Client: The target is an SDR family oxidoreductase from Streptomycetaceae.

Target sequence: MTDRKSAATDDARVCLLLGAGGRLGRNFCRYLGTRYRIAAVYRTAGDADAVRRQERVIDPLVPDRPPPEPRTYFYPIVADLADPYSAKRVAELALAAFGHIDLVVNAAVHYDLGPGTSTEFLERLPYQLVINVVRPLQVAVEVYRQSWQATPEENRRNRRNVINLSSVAAFNLYPDSGRLGYSACKAALTMASRHLASELEPAGIRVNALAPNTFPGIVSVQQVLAALCDLDSGSTTGEVRVVDRDPTDSIRREETKKKGDSAPCRTGP

Starting binder: LIMLDNLERVVDRLLSYPPEEQRVNFDRAAEEAHSSMKARARIRGGSVDPADRERYDALVARGERLLAEAS

A model of the two together, with the target as the first chain:
Amino acid sequence: MTDRKSAATDDARVCLLLGAGGRLGRNFCRYLGTRYRIAAVYRTAGDADAVRRQERVIDPLVPDRPPPEPRTYFYPIVADLADPYSAKRVAELALAAFGHIDLVVNAAVHYDLGPGTSTEFLERLPYQLVINVVRPLQVAVEVYRQSWQATPEENRRNRRNVINLSSVAAFNLYPDSGRLGYSACKAALTMASRHLASELEPAGIRVNALAPNTFPGIVSVQQVLAALCDLDSGSTTGEVRVVDRDPTDSIRREETKKKGDSAPCRTGP
Amino acid sequence: LIMLDNLERVVDRLLSYPPEEQRVNFDRAAEEAHSSMKARARIRGGSVDPADRERYDALVARGERLLAEAS
């Protein structure tokens, strides 16, 4: 399937990227920064300051003013997704900056490990759910409410899409890992993505989930980004795309033998 | 522990990453492995497994040496 830079516009697709300072987000900006125009959301000014040395400085309190420059492919925003107003605000800023959004990538992750039997861990779990599940959904819904809802034919023509970053941990038990909260969040986000895809299909909006194993170690950054690009350039909606070790990988084969027919789990070497 | 395996793979490939990502890839893999070791210890009701600690320390020392030589 070809990525049609919209024969009607010639402009690169516009991506609202949450979690731009994280593992996926930095690599997205590094390798796909000329393929997409990016509204890149960072949690703190410190993260955005590192970007400022290389890119145009963007003040999130100036929602409608990034001028076009050679670096108009990149528009950094500072927003703490724990704040319930943040989803509305980042959608507003990105739409003000670019006029439209073709892709939302929800790559912000709060990674908090602990025993499920710990009262302190369970007290922290709501925060994980907000960052890893609720806010990604709210960002997609805000873009829908502020823009996509009104233009279903344009949405279909431009193949508009939401890609939610999940994980193989959504499907695998890792004994003694402390991943109760993380795995639960990723499973919740995965199923919510499938439901939201169904609800937004009449508006011409695709919703897909990307579920990689750990990168850049177990899988490569290139594998993860290729799958992301394939999900965006294709026509699928409601898909959960797993990026895991190649079947010829000796570690994968060894784990399968050890685990028998249990859920795809599992730990490598 | 899968995150120690991940750290090992990152260290094995460390110099093949773009130079400006080498430190970040290493630091994050090390942080994740360390967090996983602590989580396992807390779940099992004890201190960090000495074998996990030994493996972690060796991998971190190797990664730091590679980064120092590359700079």

Consultant: Every structure and outcome here reflects a computed view of the interface, not a laboratory measurement.

Client: The first swap is E32Q, where binder Glu32 forms a salt bridge with target Arg23. Does this mutant retain, exceed or fall short of the starting design's binding?

Consultant: It is predicted to fall far short, and cannot be placed reliably on the target. Glutamine is similar in size but uncharged, so losing the attraction to Arg23 is the likely cost.

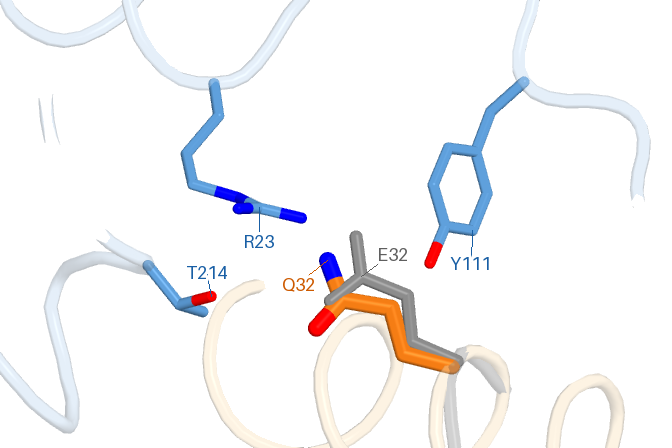
E32Q overlaid on the earlier pose, with the old side chain gray, the new one orange, and target Arg23, Tyr111 and Thr214 blue. In every panel, a dashed line is a polar contact in that particular model; the text follows the consensus of the predictions, so the two can differ.

Client: Met3, in the binder's first helix, rests against target Thr214. Does M3L improve recognition?

Consultant: No, predicted recognition is far worse, with no dependable bound arrangement. Branched leucine may be unable to fit where the longer, more flexible methionine does.

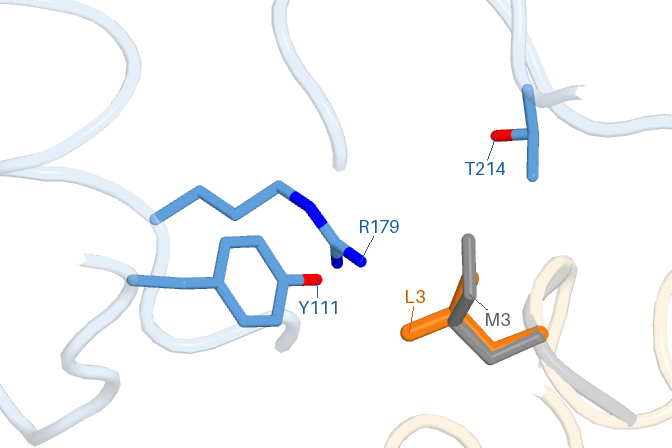
M3L overlaid on the earlier pose, near target Tyr111, Arg179 and Thr214.

Client: Ile43, in the binder's second helix, touches target Pro115 and Asp176. How does I43A compare in affinity?

Consultant: Its expected affinity is far lower, and its placement is uncertain. Alanine is probably too small to span those two target loops.

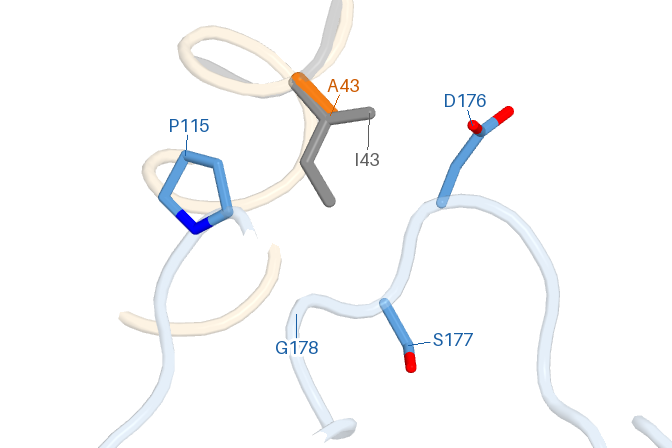
I43A overlaid on the earlier pose, near target Pro115 and Asp176.

Client: Binder Arg9 lies against target Gly217 and Ile218, near the similarly charged Arg245. Does R9K retain binding?

Consultant: Modelled binding falls far short, and no clear pose emerges. Positive charge alone is evidently insufficient; in this design, lysine may pack less well against the loop.

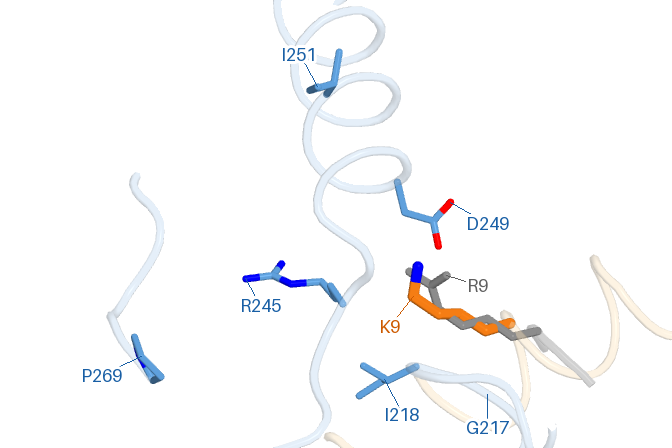
R9K with target Gly217, Ile218 and Arg245.

Client: Binder Ser36 only grazes target Leu113 and Arg179. Does S36M improve recognition?

Consultant: No, computed recognition worsens greatly. There is no trustworthy complex to inspect, but methionine may need more room than this spot offers.

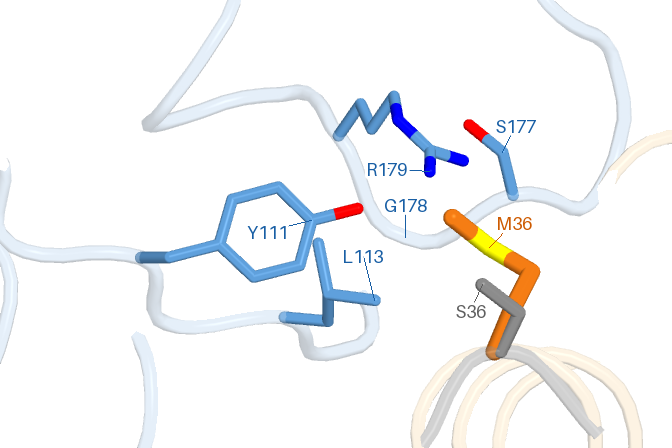
S36M overlaid on the earlier pose, near target Leu113 and Arg179.

Client: How does S36L, replacing that same lightly engaged serine, compare in affinity?

Consultant: It too is predicted to be far weaker, again without a settled pose. Two larger hydrophobic residues faring alike suggests that this position prefers something small or polar.

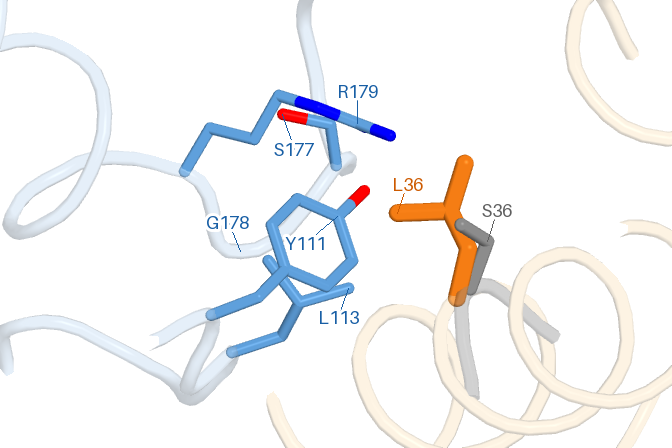
S36L overlaid on the earlier pose, near target Leu113 and Arg179.

Client: Binder Asn6 touches target Thr214, and binder Arg44 forms a salt bridge with target Asp176. Does the N6D and R44E mutant retain, exceed or fall short of the starting binding?

Consultant: It falls far short in the prediction, leaving its contacts uncertain. Glu44 would plausibly repel Asp176, and Asp6 might be costly to shield from water, but neither swap can be blamed separately.

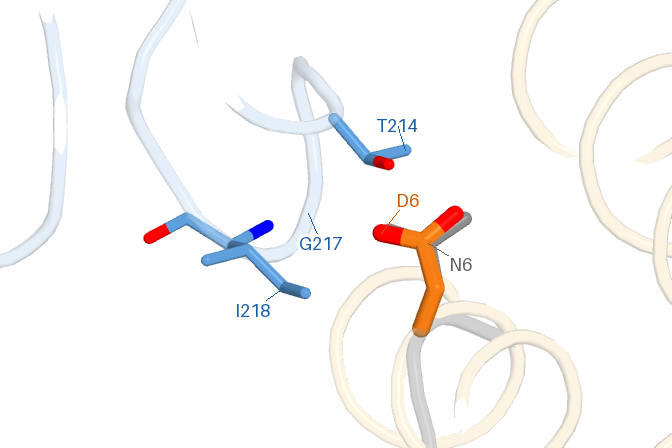
N6D overlaid on the earlier pose, near target Thr214, Gly217 and Ile218.

Client: Binder Arg40 also leans on target Asp176. Does R40A improve recognition?

Consultant: No, predicted recognition is far worse, with no reliable placement. Alanine removes both reach and positive charge beside an acidic residue, and either could matter. The starting sequence remains the working design.

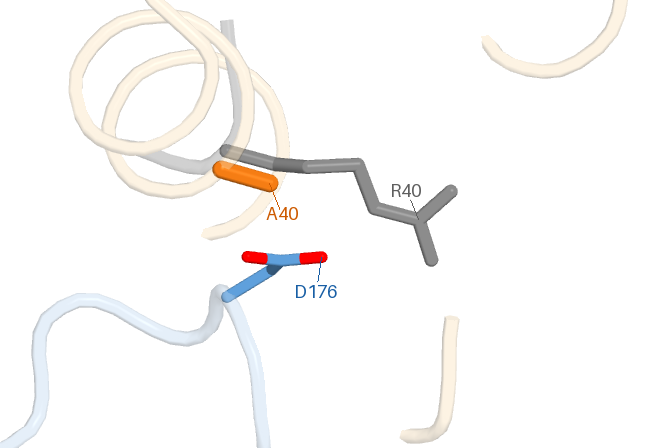
R40A overlaid on the earlier pose, beside target Asp176.

Client: Binder Ile2 sits against target Tyr174 and Ile218. How does I2H compare with the working design in affinity?

Consultant: It is predicted to outperform it by a wide margin, and becomes the working design. His2 keeps both contacts and adds a hydrogen bond to target Thr214. Elsewhere, binder Asn6 meets target Ile218, binder Arg9 hydrogen bonds to that residue's backbone, and binder Arg28 touches target Arg23. A ring that can both pack and hydrogen bond seems to suit this partly polar loop.

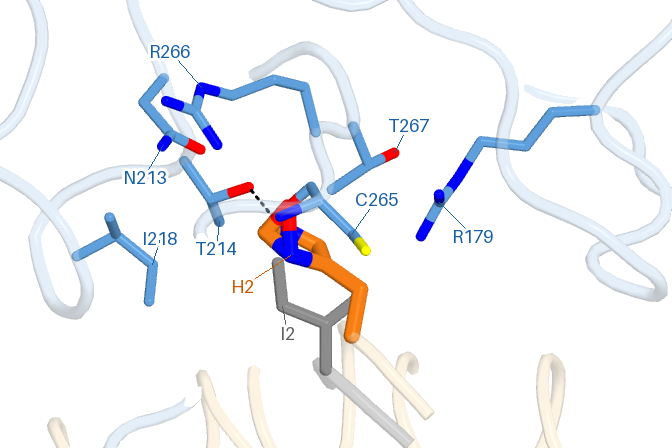
I2H with target Asn213, Thr214 and Ile218.

Client: Binder Arg28 now touches target Arg23 and is close to target Arg26, all three positively charged. Does R28D retain, exceed or fall short of the working design's binding?

Consultant: Its modelled binding exceeds it, so the swap is carried forward. Asp28 forms salt bridges with both arginines, probably turning repulsion into attraction. Binder Glu21 also gains contact with target Tyr31, while binder Arg9 loses its backbone hydrogen bond.

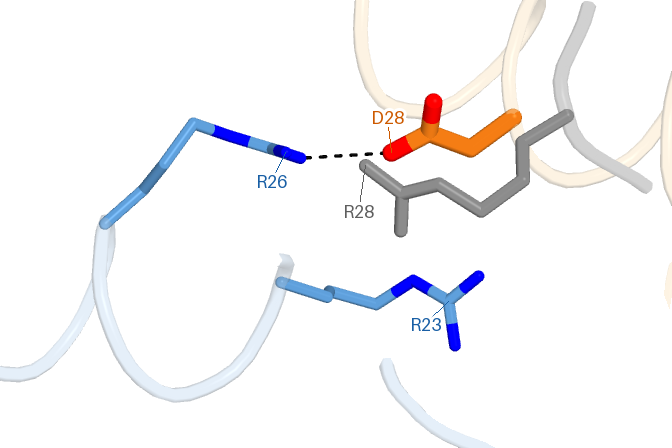
R28D with target Arg23 and Arg26.

Client: Binder Asp5 has no consistent partner, and binder Val24 just brushes target Arg26. Do D5Y and V24E together improve recognition?

Consultant: Yes, predicted recognition improves, and both join the working design. Tyr5 lies against target Ile218, while Glu24 rests on target Arg26 and forms salt bridges with it and Arg30. Ile218 loses a backbone hydrogen bond from binder Asn6 and contact with binder Arg9. Aromatic packing, charge pairing or both may account for the net gain.

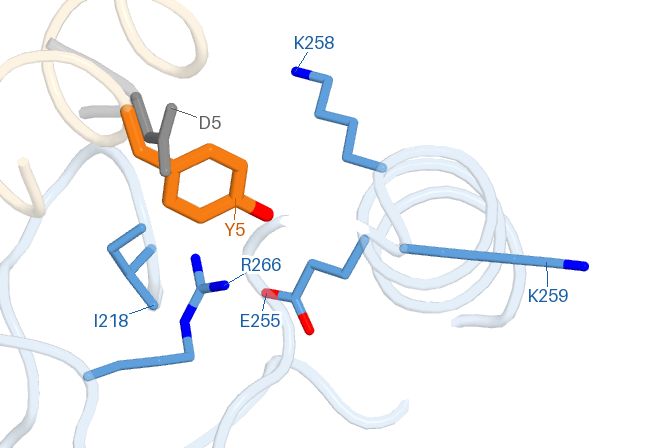
D5Y with target Ile218, Glu255, Lys258, Lys259 and Arg266.

Client: That leaves binder Arg9 against target Gly217. How does R9M compare in affinity?

Consultant: Its expected affinity closely matches the working design's, and Arg9 stays. Met9 keeps the Gly217 contact, so charge appears dispensable here. Lysine's poor showing came in a different background, where this position also touched target Ile218 and may have mattered more.

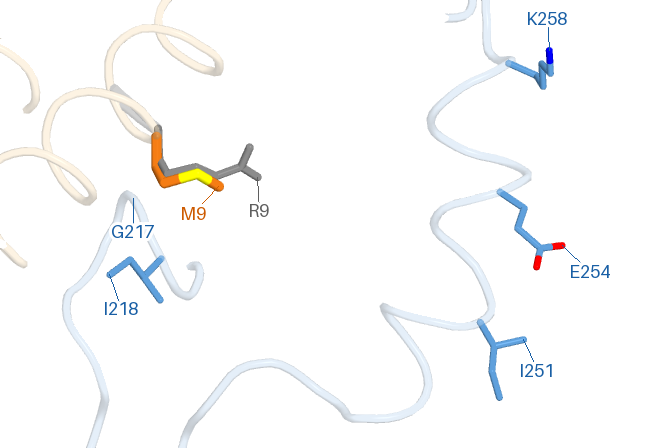
R9M with target Gly217 and Ile218.

Client: Binder Arg42 touches target Pro115, close to the positive charge of target Arg124. Does R42Y retain, exceed or fall short of the current binding?

Consultant: It is predicted to fall short. Tyr42 contacts target Pro115 and Ser118, and the binder shifts. Removing a like charge looks helpful, so the contacts alone do not explain the loss.

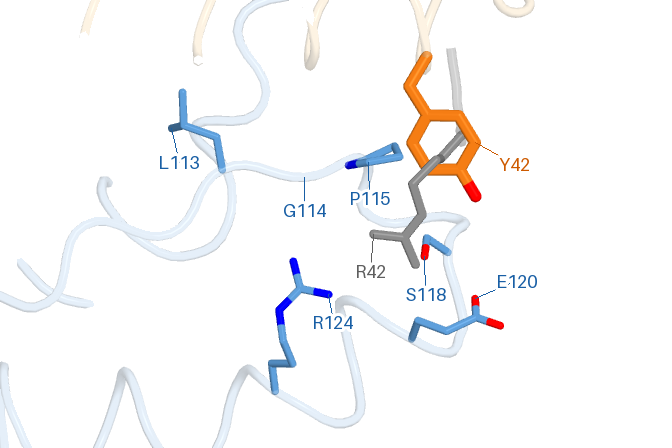
R42Y with target Pro115, Ser118 and Arg124.

Client: Binder Asp28 pairs with target Arg23 and Arg26, while binder Ser35 scarcely reaches target Leu113. Do D28W and S35Y improve recognition?

Consultant: No, computed recognition is about the same, and neither is kept. In a shifted pose, Trp28 covers target Arg23, Thr214, Phe215 and Pro216. Tyr35 meets target Tyr111 and Leu113, hydrogen bonding to the latter's backbone, as binder Arg42 now does too. The salt bridges from binder positions 28 and 32 disappear, so new packing may roughly offset lost charge pairing.

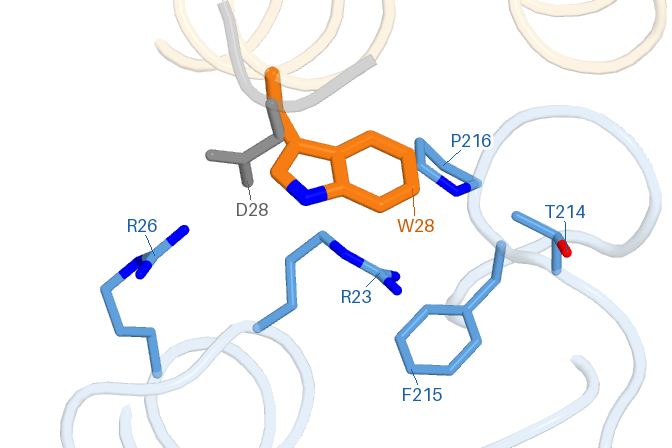
D28W with target Arg23, Arg26, Thr214, Phe215 and Pro216.

Client: Binder Asn25 touches target Pro216, and binder Arg40 touches target Asp176. How does the N25M and R40H mutant compare in affinity?

Consultant: Its predicted affinity falls far below the working design's. Both new residues keep those partners, but binder Tyr17 loses its packing and backbone hydrogen bond with Pro216, even as binder Asn6 and Arg9 gain contacts along that loop. Histidine is shorter than arginine and mostly neutral, which could echo R40A, though N25M may also contribute.

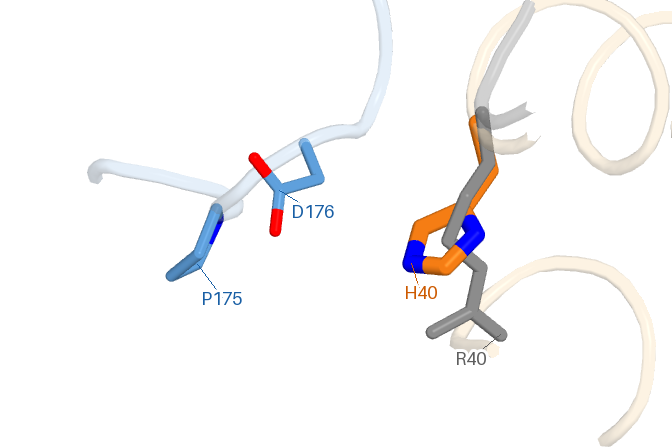
R40H with target Pro175 and Asp176.

Client: Binder Val10 skims target Gly217. Binder Glu21 rests against target Arg30 and Tyr31, with a salt bridge to the first and a hydrogen bond to the second. Does combining V10Y and E21A retain binding?

Consultant: Modelled binding falls short. Tyr10 reaches target Pro216, binder Tyr17 stops packing there, and Ala21 hardly reaches either former partner. Lost polar interactions or competition between the tyrosines could outweigh the contacts that binder Met3 and Asn6 gain.

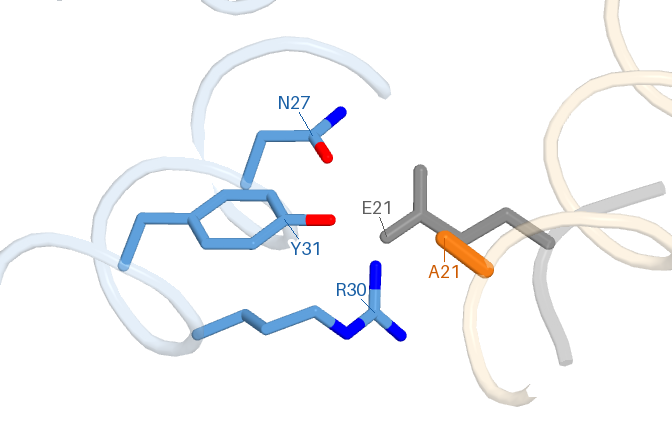
E21A with target Asn27, Arg30 and Tyr31.

Client: Binder Glu8 makes no lasting target contact, and binder Arg13 hydrogen bonds to the backbone of target Gly217. Do E8P and R13V improve recognition?

Consultant: No, predicted recognition worsens. Pro8 still has no steady partner, and Val13 touches target Gly217 and Ser220 without the hydrogen bond. The pose shifts, rearranging the first helix's contacts and taking binder Tyr5 off target Ile218. Proline may distort that helix, and valine's side chain cannot donate a hydrogen bond, but their effects are not separated.

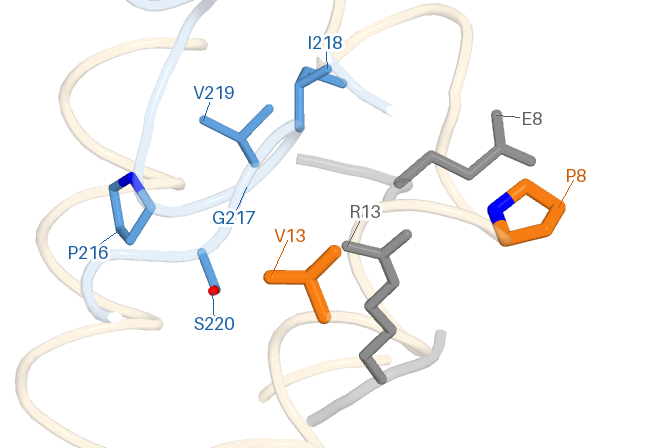
R13V and E8P, with the old binder overlaid on the new pose, near target Pro216, Gly217 and Ser220.

Client: Which design comes out best overall?

Consultant: The one carrying I2H, D5Y, V24E and R28D. It is predicted to bind far better than the start, with a confidently modelled interface.

Final binder: LHMLYNLERVVDRLLSYPPEEQRENFDDAAEEAHSSMKARARIRGGSVDPADRERYDALVARGERLLAEAS

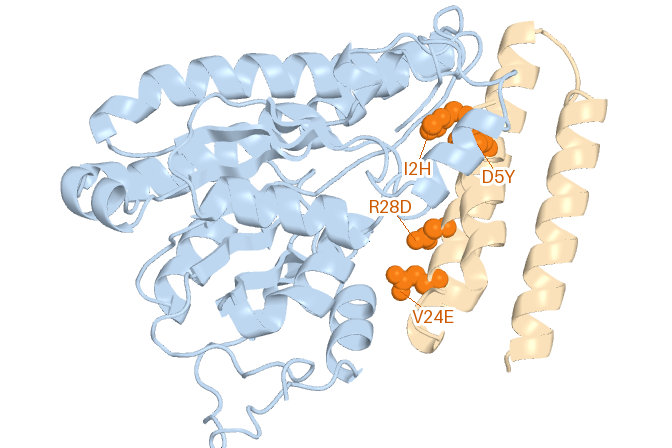
The whole final complex, with the target pale blue, the binder pale orange, and side chains that differ from the start as orange spheres.

Client: What does this target want from a binder?

Consultant: The predictions favor acidic side chains facing target Arg23, Arg26 and Arg30, supplied by binder Glu21, Glu24, Asp28 and Glu32. Farther along the same binder helix the preferred charge reverses, with Arg40 and Arg44 beside target Asp176. Binder Ile43 adds hydrophobic bulk there and joins Arg42 against target Pro115.

The target loop from Asn213 to Ile218 favors packing mixed with hydrogen bonds. Binder His2, the largest gain from a single swap, bonds to target Asn213 and Thr214 in the final model, while binder Arg13 and Tyr17 bond to the loop's backbone. Binder Met3, Tyr5, Asn6 and Asn25 supply packing, as does either arginine or methionine at position 9.

The predictions argue against arginine at binder position 28, neutralizing Glu32, trimming Arg40 or Ile43, bulky hydrophobic residues at 36 and tyrosine at 42. Proline in the first helix is suspect, though it appears only in a paired swap. Even conservative changes such as M3L can be costly, and added contacts need not improve predicted binding when existing ones are lost.